A nanobody against a plasmid pRiA4b ORF-3 family protein

The surface covered by this nanobody was a largely acidic patch of loops, bordered by strands and short helices, on a plasmid pRiA4b ORF-3 family protein from the DPANN group. The sequence used may be one domain of that protein. Nothing here was measured experimentally: all structures and effects on binding were predicted by computation.

Target: MAKILQLKITLKDIEPKIWRRFLVSDFWTFDKLHRIIQKVMGWENYHLFEFKFGDTRIIHPDEGYLEENELDSKKIQIGQYVNKEKQKFEYVYDFGDSWEHEIVVEKITEDKIEDADKYPKCIEGERACPPEDCGGTGGYERFLEVLKTGKDPLGENPEELKEWLGDWNPETFDLKEVSKKIRK

Starting nanobody: QVQLVESGGGLVQAGGSLRLSCAASGFTVSTYSMYWYRQAPGKEREWVAAINGYKGRTRYADSVKGRFTISRDNAKNTVYLQMNSLKPEDTAVYYCNVHVFLGSSGPEEYWGQGTQVTVSA

Modelled complex:
Amino acid sequence: MAKILQLKITLKDIEPKIWRRFLVSDFWTFDKLHRIIQKVMGWENYHLFEFKFGDTRIIHPDEGYLEENELDSKKIQIGQYVNKEKQKFEYVYDFGDSWEHEIVVEKITEDKIEDADKYPKCIEGERACPPEDCGGTGGYERFLEVLKTGKDPLGENPEELKEWLGDWNPETFDLKEVSKKIRK
Amino acid sequence: QVQLVESGGGLVQAGGSLRLSCAASGFTVSTYSMYWYRQAPGKEREWVAAINGYKGRTRYADSVKGRFTISRDNAKNTVYLQMNSLKPEDTAVYYCNVHVFLGSSGPEEYWGQGTQVTVSA
Repeated sequence: MAKILQLKITLKDIEPKIWRRFLVSDFWTFDKLHRIIQKVMGWENYHLFEFKFGDTRIIHPDEGYLEENELDSKKIQIGQYVNKEKQKFEYVYDFGDSWEHEIVVEKITEDKIEDADKYPKCIEGERACPPEDCGGTGGYERFLEVLKTGKDPLGENPEELKEWLGDWNPETFDLKEVSKKIRK
Repeated sequence: QVQLVESGGGLVQAGGSLRLSCAASGFTVSTYSMYWYRQAPGKEREWVAAINGYKGRTRYADSVKGRFTISRDNAKNTVYLQMNSLKPEDTAVYYCNVHVFLGSSGPEEYWGQGTQVTVSA
């Protein structure tokens, strides 16, 4: 039997909220959780990340280079730190753009290990993830301004930004497409 | 063409200070997040500090918090790392890094050549 965590991840400092609800096994590592979050959010895993539990940070370290309060995400199972409904913890992706998230444990259930093909699974979400490397919340606001007005408040070439964004729409969440990505 | 050139490294006694510079060309430093990394001999590259694009919010690795300050001068298109209270474990090559969007293929990652910092006991 494995414990299945229903997690809600919410991106801070953006309104209306951008969030995802998804299912993971507590036997998996925080490195795997990070990779799942990248897929449900739609990021490319170009940057560093951390999970925070009080003063403890769970990170991807250099080999042999961990501070006293740091743990290796590849060696720590989720269930070692995440084991109670309503528990909250933080996830930061990209220490420059500083995408800060709150993760809430909504539900803990049990399932048979032989049913592993069910997981990971995204079950709900809202709005599109900010584009990778857009410059954090300020850059996100800049991108929205370019989409709305065609003008870049920083004076760069808005046509290159529009070309990169393509059909990206800040209000769109496509569960079917996310569900395909999360299983790969 | 995007280019990052670090300078300001050198040999310093423990407890001393250095200021590193990362001169950028081919993009505007206030548009993108800028990062400092370091790599000690035989170790993997480690993140040190970052300054956010646009509003300039800063973040630091715990090992340097309170001792190092990242800043930028938009008029000079340059990012700085002020390093105070240096310790021998700060000995490394320090690299400036950015992800820049200049075309239709999405962001591209760029690194400088690095500048050596050596802190003697």

Residues are numbered sequentially along each chain, without an antibody numbering scheme. All mutations were in the binder, and each variant was made from and compared with the best design so far, called the template.

G103N added a side chain at a CDR3 position that had no steady contact with the target. The variant came out level with the template in the prediction. The asparagine only grazed the target's W164, probably too lightly to matter.

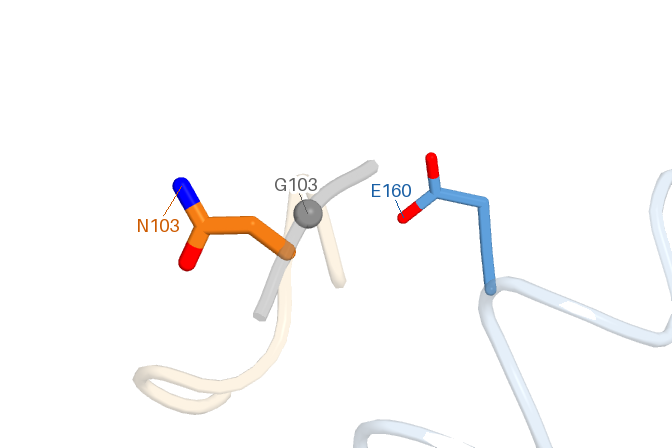
G103N near the target's E160, with the old side chain in gray, the new one in orange and target residues in blue. The close-ups each come from a single predicted structure, whose polar contacts are dashed; some don't hold up in repeat predictions, and the text doesn't count them.

S33T altered a CDR1 serine that lay against the target's G96 and hydrogen-bonded to D97 and to the backbone of both residues. It underperformed by a wide margin in silico, and no reliable binding pose emerged. Threonine keeps the hydroxyl, so its extra methyl group was the likely obstacle so close to the target's backbone.

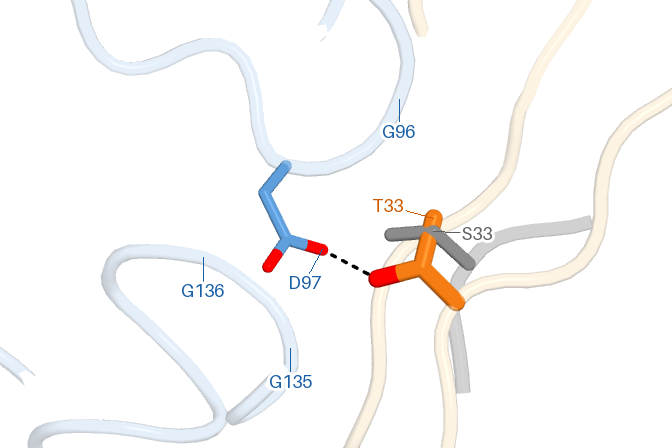
S33T with the target's G96, D97, G135 and G136.

T31R and Y35R were made together in CDR1. T31 had hydrogen-bonded to the target's E156, while Y35 had rested on H47 and G96 and hydrogen-bonded to D94. The pair came out behind in the prediction. R31 formed a salt bridge with E156 but sat near the target's positive R142, and R35 paired with D94 but lost H47. Charge repulsion or lost aromatic packing may have outweighed the new bridges, though neither mutation was tested alone.

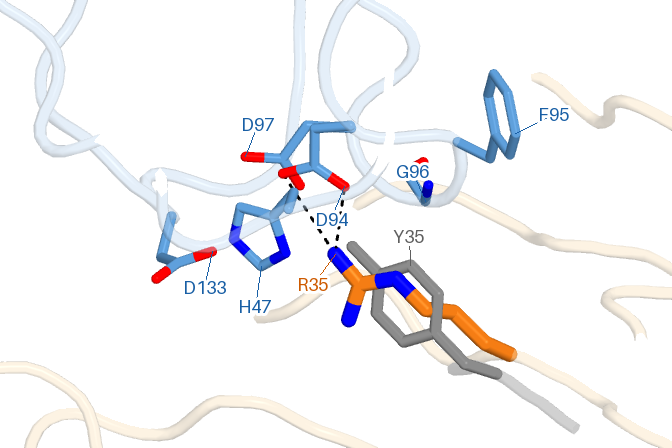
Y35R with the target's H47, D94, G96 and neighboring residues.

Y32F removed the hydroxyl from a CDR1 tyrosine that just brushed the target's D133. In silico, it performed about as well as the template. The phenylalanine had only a faint contact with the target's R142, suggesting that the hydroxyl had contributed little.

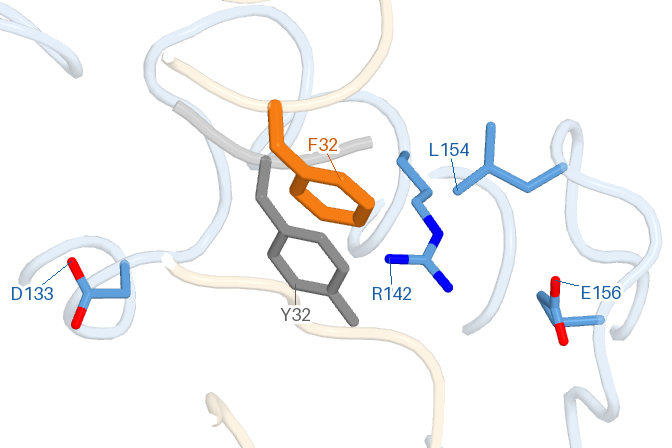
Y32F with the target's D133, R142, L154 and E156.

S33N put an amide in place of the serine bonded to the target's G96 and D97. This variant fell far behind in the prediction and could not be placed on the target with confidence. Like threonine, asparagine can hydrogen-bond but is larger than serine, which again pointed to a lack of room.

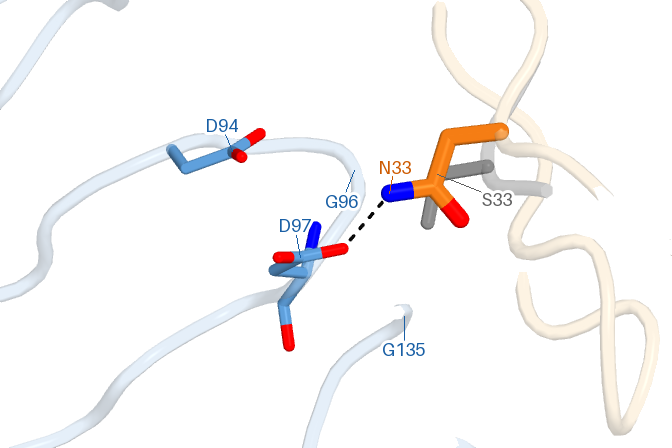
S33N with the target's D94, G96, D97 and G135.

A50R replaced a CDR2 alanine that lightly touched the target's F95 and G96. It underperformed heavily in silico, with no dependable model of the complex. A long, charged side chain probably could not fit where a methyl group already reached the target.

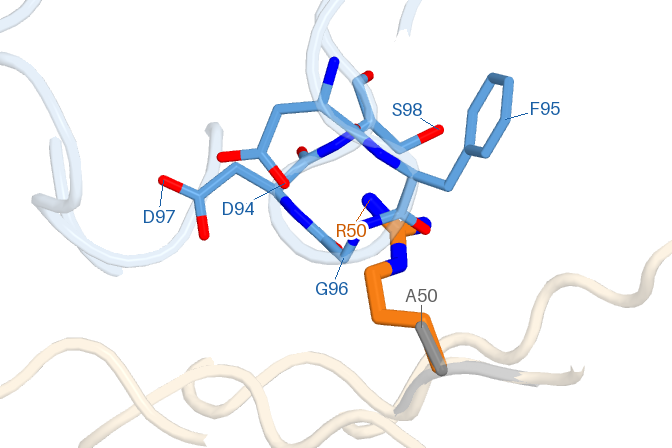
A50R laid onto the earlier design's pose, with the target's D94 to S98.

N52I changed a CDR2 asparagine that hydrogen-bonded to the backbone of the target's G96 and G135. The prediction put it far behind the template, without a trustworthy pose. Isoleucine's branched, nonpolar side chain would be expected to leave those backbone groups without a partner.

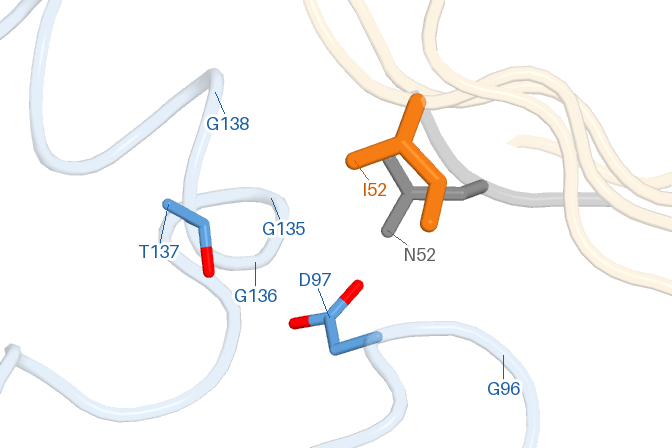
N52I with the target's G96, D97 and G135 to G138.

R59V removed a CDR2 arginine that lay on the target's F95 and formed salt bridges with E50 and E100. The variant underperformed in silico. Valine scarcely reached F95, and the binder's K55 also lost its bridge to the target's E141. The likely cost was the loss of polar contacts with nothing to replace them.

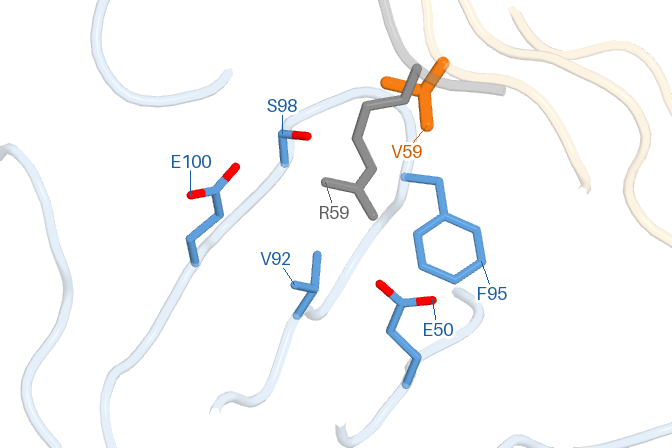
R59V with the target's E50, F95, S98 and E100.

K55Y exchanged the CDR2 lysine that paired with the target's E141 for a tyrosine. It outperformed the starting design in silico and became the template. Y55 hydrogen-bonded to E141 and lay against G138, although the binder's R59 lost its bridge to the target's E100 in this model. Glycine leaves a helix backbone exposed, and covering it with a flat ring while still bonding to the glutamate probably explained the gain.

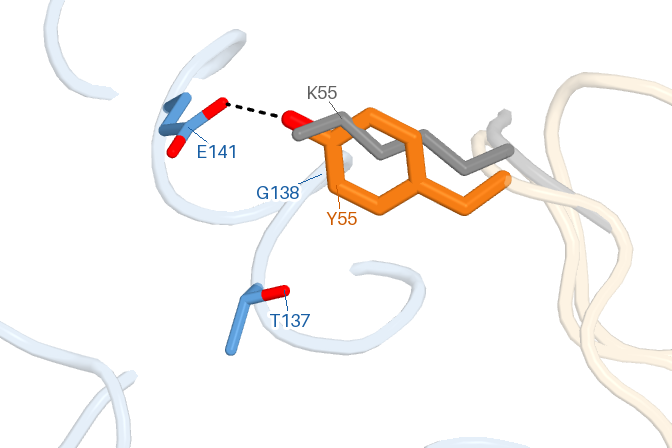
K55Y with the target's T137, G138 and E141.

Y32K placed a positive charge at the CDR1 position where tyrosine barely met the target's D133. It came out ahead in the prediction and was carried forward alongside K55Y. K32's own contacts did not explain this, since it merely sat near the like-charged R142 of the target. The benefit may have been indirect: the binder's Y54 now leaned on R142, its R59 hydrogen-bonded to the target's S98, and its E46 touched the target's Y65.

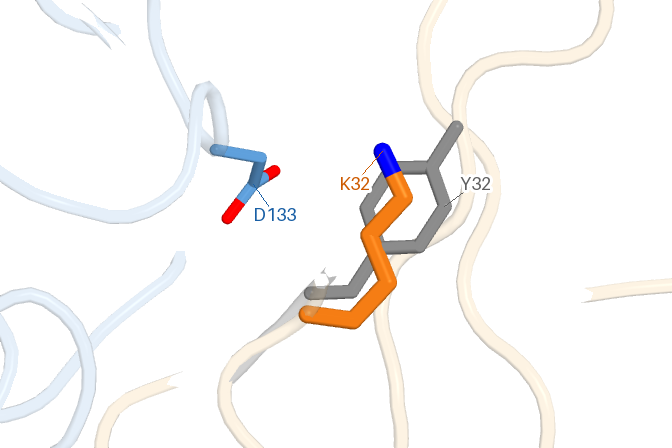
Y32K with the target's D133.

Y35Q and H99L together replaced two rings. Y35 had contacted the target's H47, G96 and D94, while H99 in CDR3 had nestled against Y46, H47 and D133 and hydrogen-bonded to D133. The variant underperformed severely in silico and yielded no credible pose. Losing both rings around the target's H47 was a plausible cause, but their shares could not be separated.

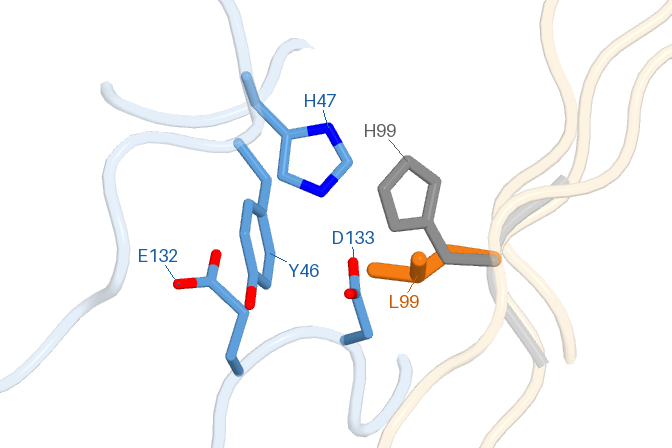
H99L laid onto the earlier design's pose, with the target's Y46, H47, E132 and D133.

R59N shortened the CDR2 arginine, which in this template touched the target's F95, hydrogen-bonded to S98 and bridged to both E50 and E100. It came out roughly even in the prediction, and the template was kept. N59 hydrogen-bonded to S98 and the F95 backbone, while the binder's R57 took up a salt bridge with E100. Set beside R59V, made on an earlier template, this suggested that polar contact mattered more here than charge.

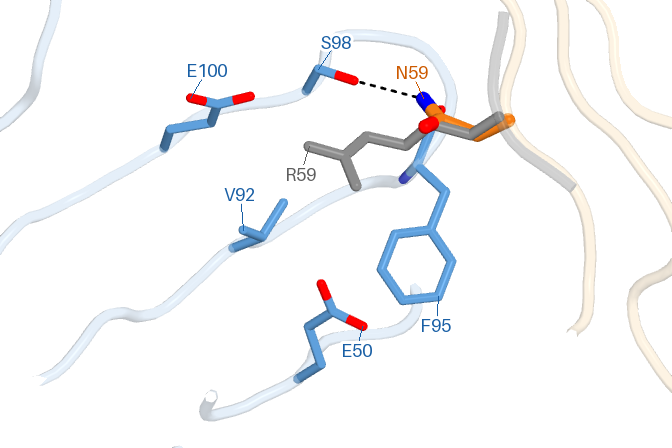
R59N with the target's E50, F95, S98 and E100.

A50V added two methyl groups to the alanine that skimmed the target's F95 and G96. The variant finished far behind in the prediction. Valine did press against both residues, but the binder's S33 lost its hydrogen bond to the D97 backbone, Y55 its bond to E141, and R59 its bond to S98. The added bulk seemed to push the binder out of its seat.

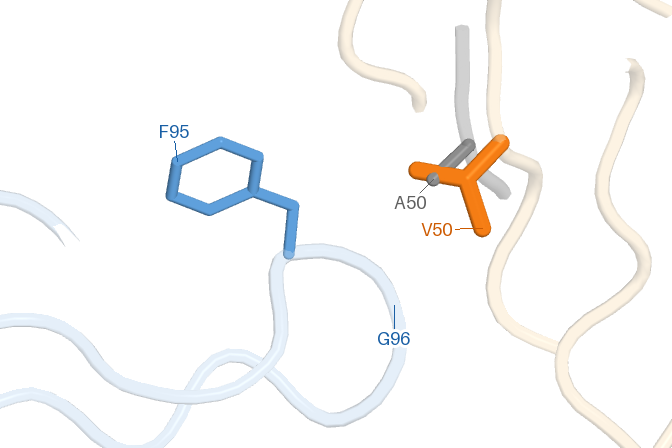
A50V with the target's F95 and G96.

N52Q and H99W enlarged the CDR2 asparagine bonded to the backbone of the target's G96 and G135, and the CDR3 histidine set against Y46, H47 and D133. Together they outperformed the template in silico, and both were kept. Q52 lay along G96 and D97 and hydrogen-bonded to the D97 backbone. W99 touched the same three residues as histidine, without the hydrogen bond to D133. An amide that still reached the backbone and a broader ring may each have helped, but neither could be credited alone.

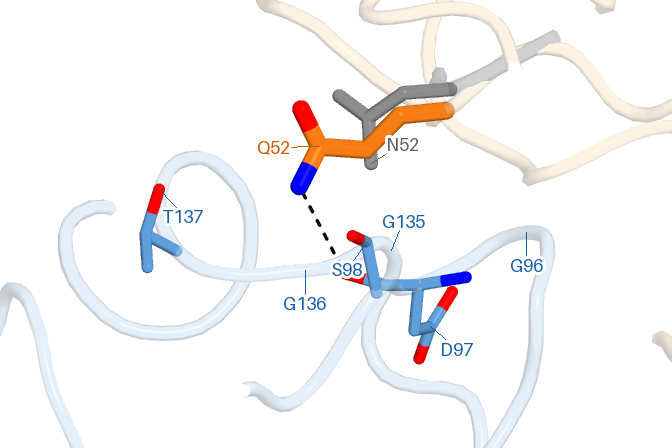
N52Q with the target's G96 to S98 and G135 to T137.

A50S gave a hydroxyl to the alanine at the edge of the target's F95 and G96. The prediction left it about level with the template, which stayed unchanged. Serine touched both just as lightly, and the binder's R59 regained a bridge to the target's E50 that the template had lost. Taken with valine and arginine, this implied that size was the main limit at position 50.

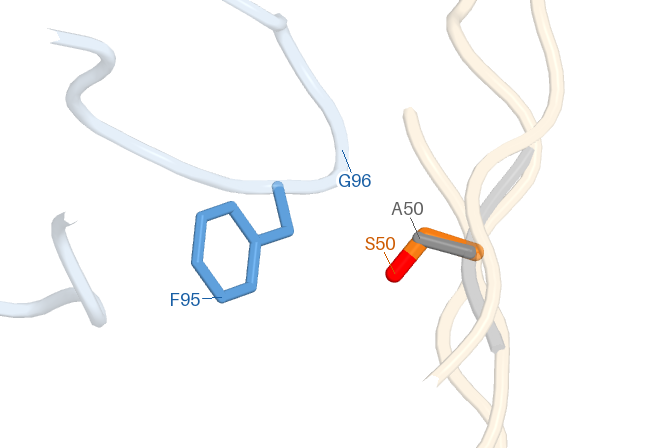
A50S with the target's F95 and G96.

G53K introduced a long side chain at a CDR2 glycine in slight contact with the target's G135. It underperformed sharply in silico, and no convincing pose was found. Lysine may have collided with the target's loop, or disturbed a CDR2 turn that needed glycine's flexibility.

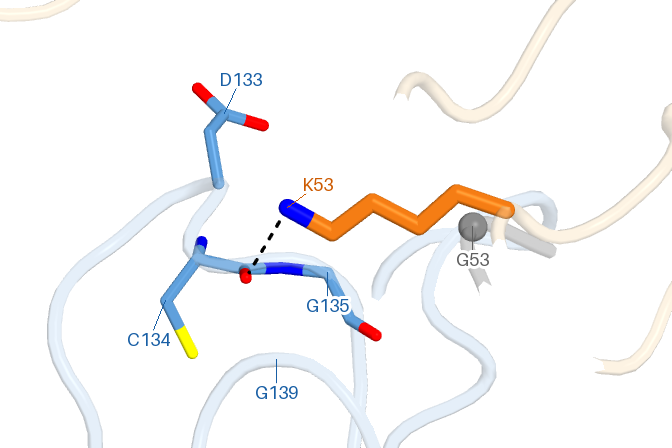
G53K with the target's D133, C134, G135 and G139.

P107S replaced a CDR3 proline resting on the target's D133. It neither outperformed nor underperformed appreciably in silico, and was not kept. Serine held the contact and added a hydrogen bond to D133, a gain perhaps offset by a more flexible loop.

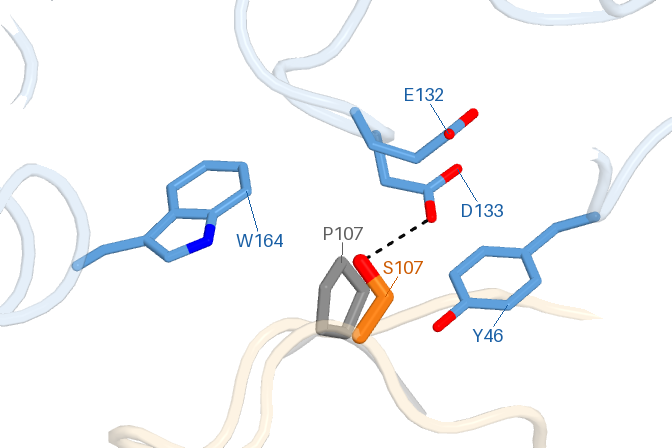
P107S with the target's Y46, E132, D133 and W164.

The best design carried Y32K, N52Q, K55Y and H99W. It came out far ahead of the starting nanobody in the prediction, with a confidently modelled interface.

Final nanobody: QVQLVESGGGLVQAGGSLRLSCAASGFTVSTKSMYWYRQAPGKEREWVAAIQGYYGRTRYADSVKGRFTISRDNAKNTVYLQMNSLKPEDTAVYYCNVWVFLGSSGPEEYWGQGTQVTVSA

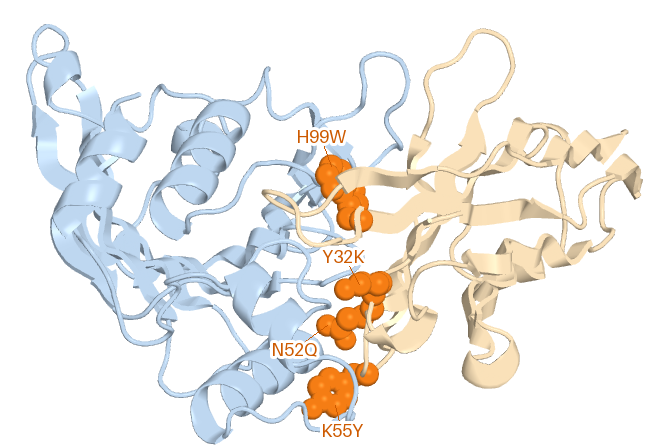
The final complex, with the target in pale blue, the binder in pale orange and the side chains that differ from the start as orange spheres.

Overall, the predictions favored a close fit around the target's D94 to D97 loop. On the binder, that meant serine at 33, alanine or serine at 50, an amide at 52 and glycine at 53. Larger residues at 33, 50 and 53, and isoleucine at 52, carried the heaviest penalties among single mutations and are best avoided.

Around that center, the favored design used aromatic rings: Y35 and W99 against the target's H47, W47 on L48 and F95, Y54 and Y55 on the helix bearing G138 and E141, and F101 on W164. The evidence at 35 and 99 came only from paired mutations, and 47, 54 and 101 were never varied. The predictions also favored a polar residue at binder position 59 and lysine at 32, while tolerating the changes tried at 103 and 107. Despite the target's acidity, extra salt bridges were no guarantee of better predicted binding, and fit and backbone hydrogen bonds appeared to be the safer guide.